User: How can a nanobody grip a site where nonpolar side chains and exposed backbone lie between clusters of acidic residues? The target is the RGS domain of human mitochondrial A-kinase anchor protein 10.

Target sequence: YLADILFCESALFYFSEYMEKEDAVNILQFWLAADNFQSQLAAKKGQYDGQEAQNDAMILYDKYFSLQATHPLGFDDVVRLEIESNICREGGPLPNCFTTPLRQAWTTMEKVFLPGFLSSNLYYKYL

Starting nanobody: EVQLVESGGGLVQPGGSLRLSCAASGFISSIKAMGWFRQAPGQEREFVALIYTSTGYTDYSDSARGRFTISRDNAKNTVYLQMNSLKPEDTGVYFCAAKRGYISFDRSSVDYWGQGTQVTVSS

Co-folded model of the target and the binder:
């Protein structure tokens, strides 16, 4: 399962190498960064500066979602507009603000890339 | 800049077969997936099939699954759509599509379109 890879440091190391070889590491980097952002906000249990959270979320937005994104992953306009709304919400983003693109990135890694990794020499090196 | 050129369309009887080709040229190293959409008159382009260039992962619409096969010739940067058991409902203009991103392969996520090739299934 993809969860066994992403939540295990040694497996993640080799999966990251595989994604580099497939020229697709940016989707993994997005998932890790957005998941970390959400986890850190959730751990604060609502005790966080909304403006600071918005500024942090905007870094991810500019990198992966904006029309001028430096690392575009192919998110459509519906998702981009949803993320804009979530980030610009009164009081700042909630810990679930990236849930939709996180799910899409997970599904893509699981369906498109994981099977090739599990049959790769990199996976055998991990084992 | 990427250019997509389709070929192989035509007139065929129900139950027949056609093979569409799409040749990609230009800055093709940026392309992560290629595929096919089709459009009947007065309707929106609808997804038919995709293939990822790196892994070879394929997916199909429900109407295409089991009858159509997408494949890729890596050496020629060409994608094929083998269409078998054709029905009148398959009639339309078939567009080659390519995208630079990894997420989803829908009409709004496509970065490059071909000019289209006509497929007509009629007795």

Model: It has to cover nonpolar surface while leaving the polar groups with partners. Initially, binder Tyr52, Thr55 and Tyr57 in CDR2 gather around target Val112, binder Tyr102 and Ile103 in CDR3 pair with the backbone of target Leu73, and binder Lys32 in CDR1 forms a salt bridge with target Asp23. All structures and outcomes here are computed, and none comes from an assay. Numbering is sequential along each chain, with no antibody scheme.

User: The first trial changes the binder by T53L, T55Q and G101L. Thr53 has no stable contact, Thr55 meets target Val112 and Phe113, and Gly101 grazes target Leu73 and Gly74. What happens?

Model: The set is predicted to strengthen binding greatly and is kept. Gln55 trades a hydrogen bond to the target's Val112 backbone for one to Glu22, while Leu101 covers target Pro72, Leu73 and Gly74. Leu53 makes no lasting contact. The new bond and packing plausibly help, but their shares cannot be separated here.

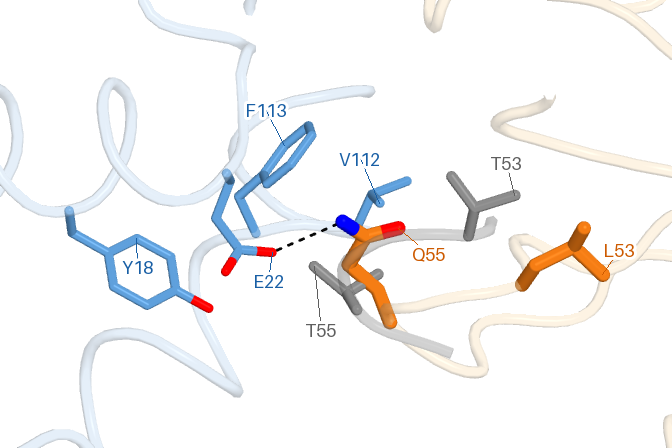
T55Q and T53L are shown with target Glu22, Val112 and Phe113, with old side chains gray, new ones orange and target residues blue. Here and below, any dashes link polar atoms that lie close in one sampled model; the description keeps to bonds found in a majority of the models.

User: What about D106S in CDR3? Asp106 rests against target Asp76.

Model: Predicted binding strengthens slightly, and the change is carried forward. Ser106 hydrogen-bonds to Asp76, and removing one of two neighboring negative charges probably eases repulsion.

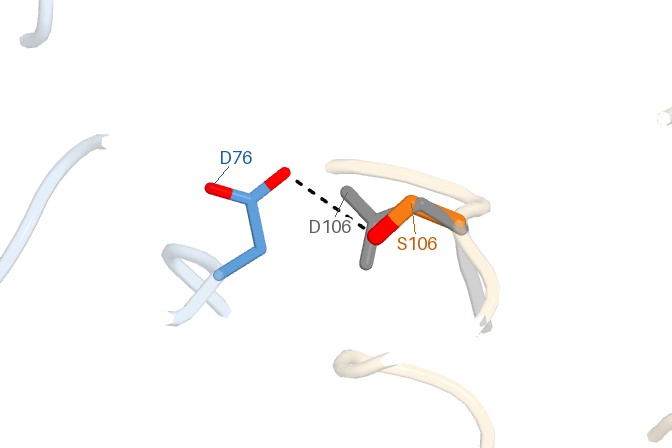
D106S is shown beside target Asp76.

User: And S109N, where the CDR3 serine only brushes target Gly74 and Asp76?

Model: Predicted binding is about the same, so serine stays. Asn109 bonds to the Gly74 backbone and lies against Asp76, but binder Ile103 loses touch with target Thr108, perhaps offsetting that.

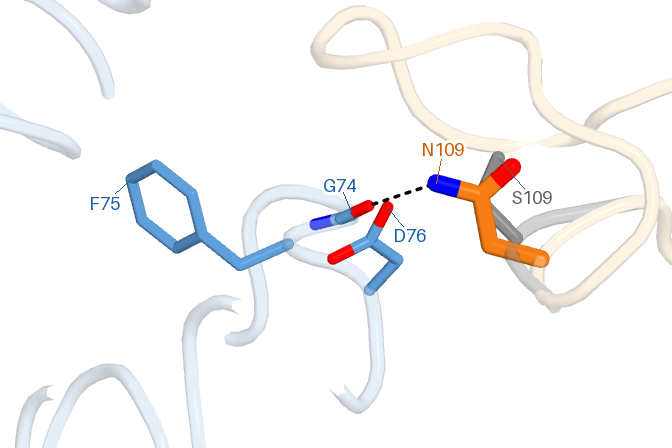
S109N is shown with target Gly74, Phe75 and Asp76.

User: Next come L101M, S104Q and S108N in CDR3. Leu101 covers the target's Pro72 to Gly74 stretch, and both serines skim the loop around its Asp76.

Model: By the model, this design is about as likely to bind, and it is set aside. Met101 covers the same residues, binder Gln104 hydrogen-bonds to Asp76, and Asn108 hardly reaches it. New bonds at an exposed edge may merely replace bonds to water.

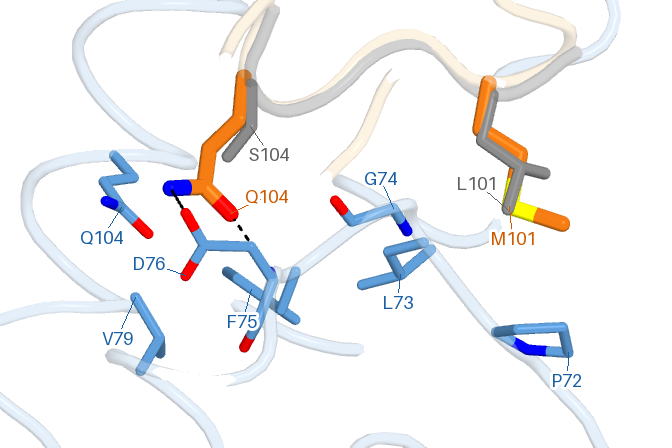
S104Q and L101M are shown along the target loop from Pro72 to Asp76.

User: What of Q55T, L101G and S108G? Gln55 bonds to target Glu22, Leu101 lies on the target loop, and Ser108 grazes target Asp76 and Asp77.

Model: They are predicted to weaken binding greatly and are dropped. Thr55 still touches target Val112 and Phe113 but lacks the Glu22 bond, and both glycines make only faint contact. Binder Tyr102 regains backbone bonds, apparently too little to compensate.

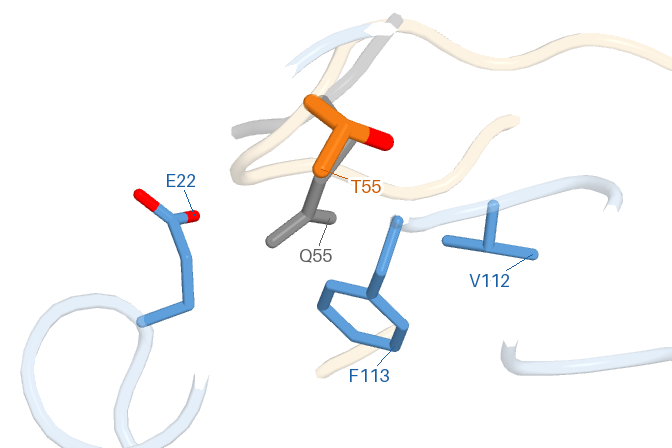
Q55T is shown with target Glu22, Val112 and Phe113.

User: How about S54K, S104G and S109T? Ser54 in CDR2 has no regular partner, and the other two serines lightly touch the target loop.

Model: The result is slightly more likely to bind, by the model, and becomes the best design so far. Lys54 forms a salt bridge with target Glu22, Thr109 leans on target Asp76, and Gly104 grazes target Gly74, although binder Ser106 loses its hydrogen bond. The added charge pair is a plausible contributor.

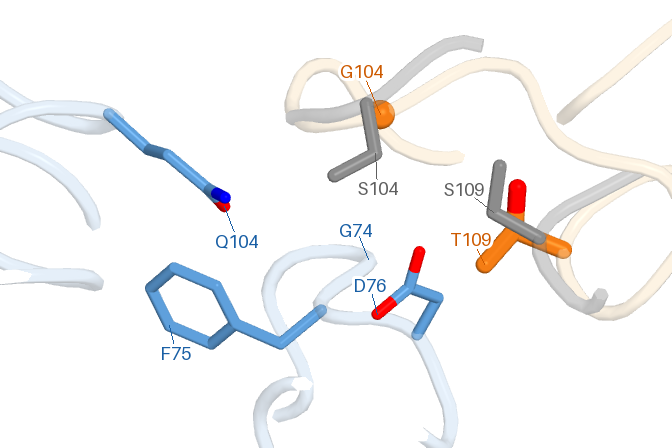
S109T and S104G are shown with target Gly74, Phe75, Asp76 and Gln104.

User: What does I28T do? Ile28 in CDR1 has no consistent target contact.

Model: It leaves predicted binding essentially unchanged and is not kept. Thr28 also finds no partner, which probably explains the indifference.

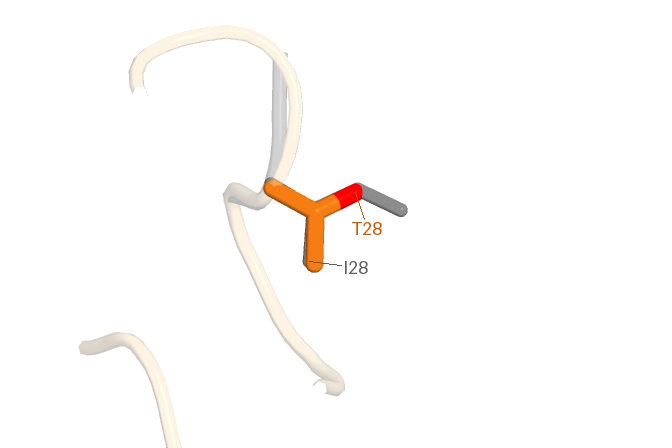
I28T is shown with no target residue near enough to draw.

User: Consider Y52I, K54R and I103E. Tyr52 touches target Val112, Lys54 pairs with target Glu22, and Ile103 nestles among target Ile27, Leu73, Gly74, Phe75, Ala105 and Thr108.

Model: These are predicted to weaken binding and are discarded. Ile52 and Arg54 keep the same partners. Glu103 hydrogen-bonds to Thr108 but loses Ile27 and Ala105. A charge in this largely nonpolar pocket is probably costly, though the other changes may contribute.

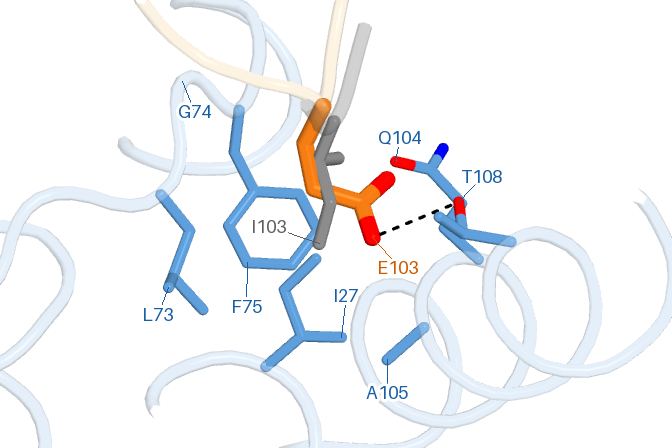
I103E is shown among target Ile27, Leu73, Phe75, Ala105 and Thr108.

User: And I28T, I31L and S108D? Neither CDR1 isoleucine holds a target contact, and Ser108 skims target Asp76 and Asp77.

Model: Modelled binding stays about level, and none is adopted. Thr28 and Leu31 remain unengaged. Asp108 sits near the like-charged Asp77, perhaps tolerated because water screens the repulsion.

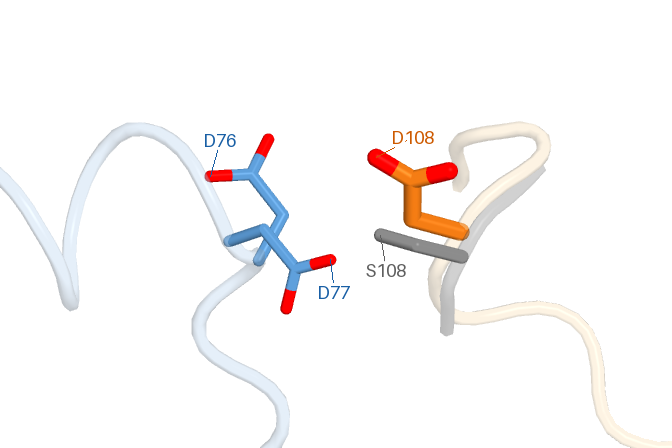
S108D is shown with target Asp76 and Asp77.

User: What about L101G, Y102P and R107E? Leu101 covers the target loop, Tyr102 bonds to the target's Glu22 backbone and touches its Ala24, Ile27 and Phe113, and Arg107 has no stable partner.

Model: The model makes this design less likely to bind, so it is dropped. Gly101 scarcely meets the loop, Pro102 touches target Ile27 and Leu73 without the hydrogen bond, and Glu107 stays free. Lost packing at either 101 or 102 could be responsible.

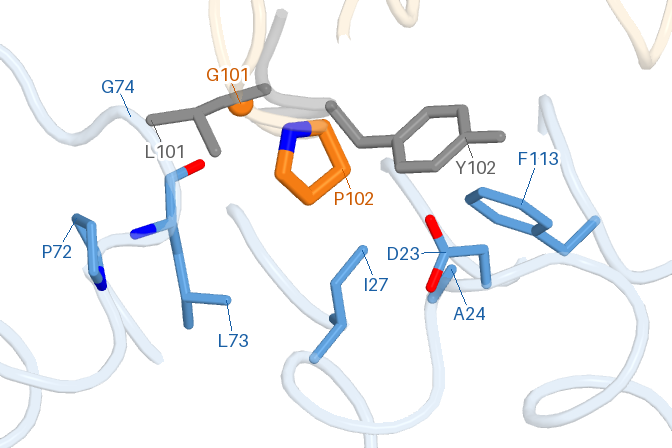
Y102P and L101G are shown with target Ala24, Ile27, Pro72, Leu73 and Phe113.

User: And L101G alone, replacing the leucine on target Pro72, Leu73 and Gly74?

Model: It is predicted to weaken binding, so leucine stays. Gly101 only grazes the loop, binder Ile103 loses target Ile27 and Gly74, and binder Lys54 loses its salt bridge. This isolates the contribution of Leu101, which may both cover the loop and steady the wider interface.

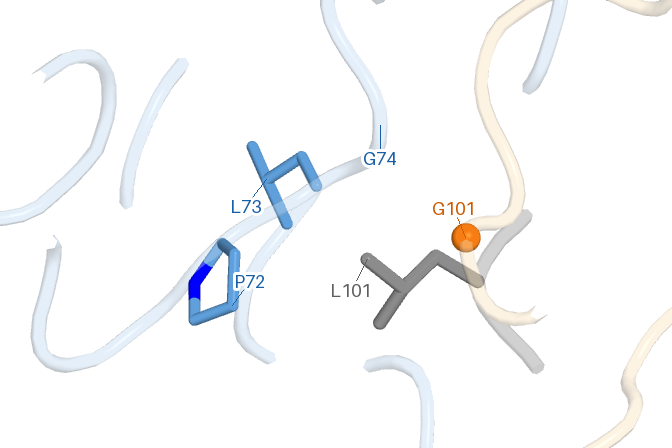
L101G is shown with target Pro72, Leu73 and Gly74.

User: What follows from Y52N? Tyr52 rests on target Val112.

Model: Binding becomes less likely, by the model, and tyrosine is retained. Asn52 still touches Val112, but a small polar amide probably covers valine less well than an aromatic ring.

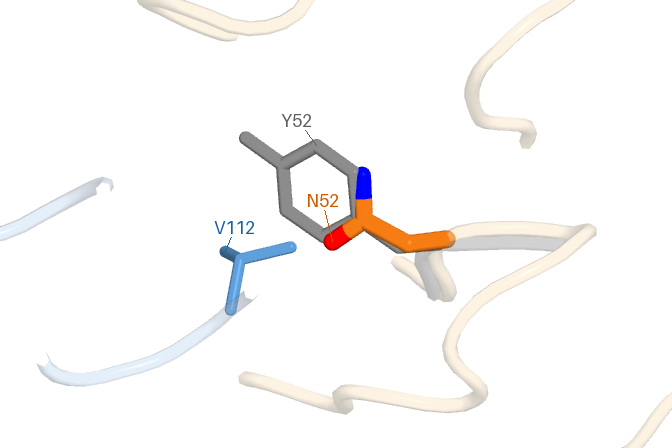
Y52N is shown beside target Val112.

User: Next are K54S, L101D and S108R. Lys54 pairs with target Glu22, Leu101 covers the target loop, and Ser108 just reaches target Asp76 and Asp77.

Model: Predicted binding weakens, and the set is rejected. Arg108 gains a salt bridge with Asp77, but Ser54 loses Glu22 and Asp101 loses target Pro72. The new pair seemingly cannot repay those losses and the added acid near an already acidic surface.

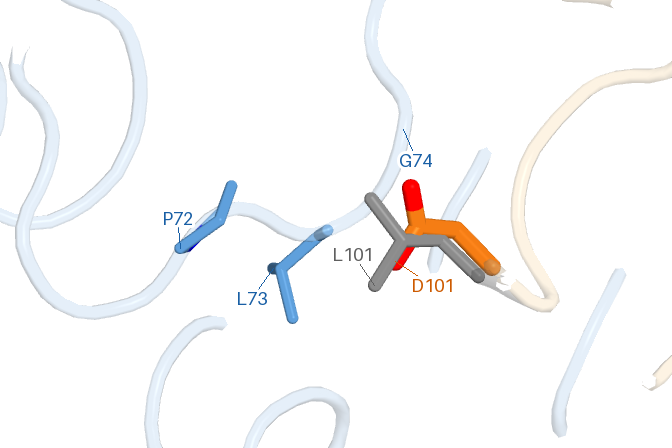
L101D is shown with target Pro72, Leu73 and Gly74.

User: How do K32H, I103T and S108W fare? Lys32 pairs with target Asp23, Ile103 occupies the nonpolar pocket, and Ser108 skims the acidic edge.

Model: They are predicted to weaken binding sharply and are not kept. His32 loses the salt bridge, and Trp108 hardly meets target Asp76. Thr103 adds hydrogen bonds to the target loop's backbone but gives up target Ile27, Ala105 and Thr108. Those bonds appear a poor substitute for the charge pair and pocket packing.

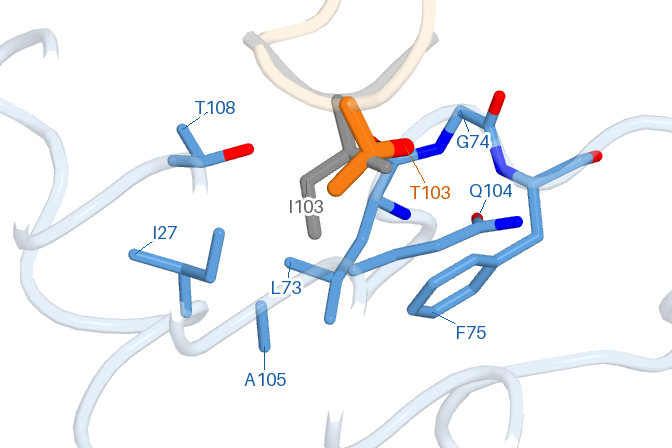
I103T is shown among target Ile27, Leu73, Gly74, Phe75 and Thr108.

User: What about Q55L, I103W and S108N? Gln55 meets target Glu22, Val112 and Phe113, Ile103 sits in the pocket, and Ser108 brushes target Asp76 and Asp77.

Model: This design is far less likely to bind, by the model, and is dropped. It cannot be placed reliably on the target, so its contacts are unknown. Tryptophan may be too bulky for the pocket, and leucine cannot make glutamine's hydrogen bond.

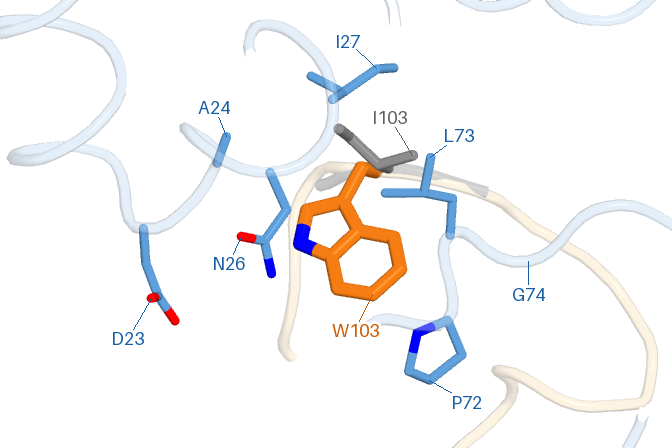
I103W is shown with target Asp23, Ile27 and Leu73, with the old binder laid onto the new pose.

User: And K32Y, Y57D and I103V? Lys32 pairs with target Asp23, Tyr57 lies on target Lys111 and Val112, and Ile103 fills the pocket.

Model: Predicted binding weakens greatly, so none is kept. No dependable arrangement emerges to explain why. Losing a positive charge, an aromatic ring and some pocket filling could each matter.

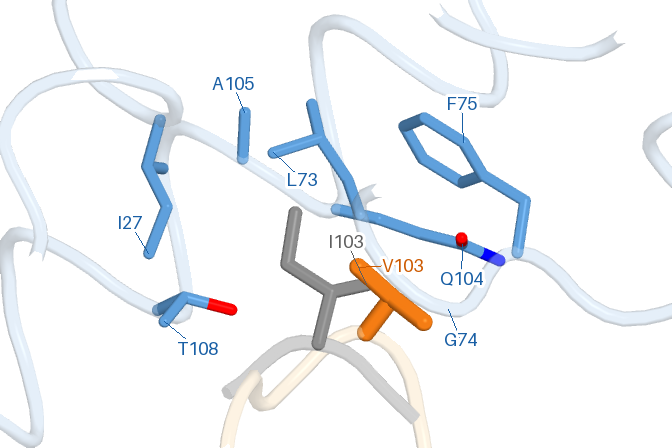
I103V is shown with target Ile27, Leu73, Phe75 and Ala105.

User: What do L53T, Q55T and T109S do? Leu53 has no persistent contact, Gln55 bonds to target Glu22, and Thr109 leans on target Asp76.

Model: They make binding much less likely, by the model, and are discarded. Thr53 stays unengaged, Ser109 only brushes the loop, and Thr55 lacks the Glu22 bond. Binder Lys54 also loses its salt bridge, and binder Ile103 slips from target Ile27 and Ala105. Losing hold of Glu22 is a likely cause, though Leu53 might help indirectly by shaping CDR2.

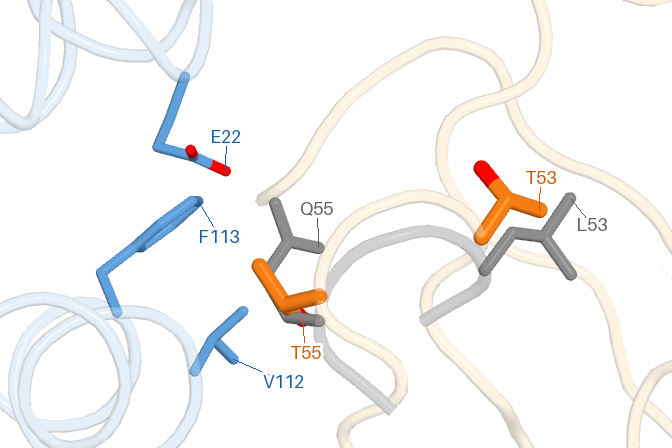
Q55T and L53T are shown with target Glu22, Val112 and Phe113.

User: What about K32E, K54Y and Q55Y? Lys32 pairs with target Asp23, while Lys54 and Gln55 both engage target Glu22.

Model: They are predicted to weaken binding greatly and are rejected. The pose is too uncertain for contacts to be read. Removing two positive charges and adding a negative one probably suits this acidic patch poorly.

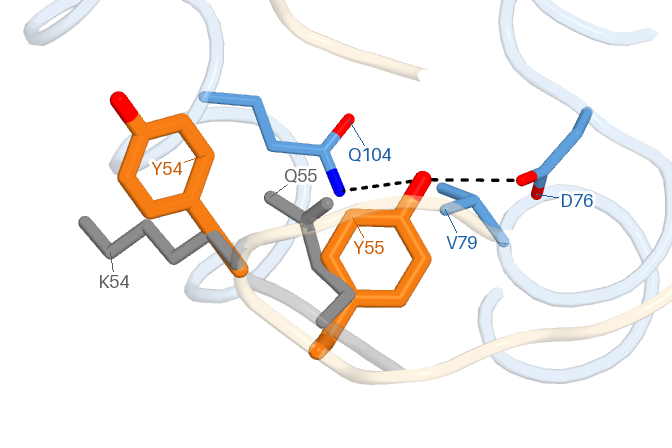
Q55Y and K54Y are shown with target Asp76, Val79 and Gln104, with the old binder laid onto the new pose.

User: Which design is best overall?

Model: It carries T53L, S54K, T55Q, G101L, S104G, D106S and S109T. It is predicted to bind far more strongly than the start, with a confidently modelled interface.

Final sequence: EVQLVESGGGLVQPGGSLRLSCAASGFISSIKAMGWFRQAPGQEREFVALIYLKQGYTDYSDSARGRFTISRDNAKNTVYLQMNSLKPEDTGVYFCAAKRLYIGFSRSTVDYWGQGTQVTVSS

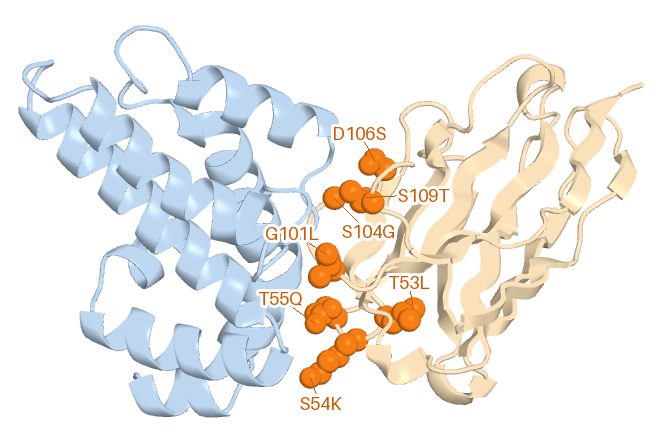
The final complex is shown with the target pale blue, the binder pale orange and side chains that differ from the start as orange spheres.

User: What does this target want from a binder?

Model: The predictions favor a nonpolar center in CDR3: leucine or a similar side chain at 101 over target Pro72 to Gly74, Tyr102 against target Ala24, Ile27 and Phe113, and Ile103 in the pocket by target Leu73 and Phe75. They also favor aromatic Tyr52 and Tyr57 around target Val112, positive Lys32 facing target Asp23, and Lys54 with the hydrogen-bonding Gln55 at target Glu22. Single changes support Tyr52, Leu101 and a neutral Ser106, while the rest is inferred from grouped changes and contacts.

The predictions argue against stripping the side chain from 101, putting polar or oversized residues at 103, and placing acids against target Asp23 or Asp76. Extra hydrogen bonds at the loop's edge bring little predicted benefit by themselves.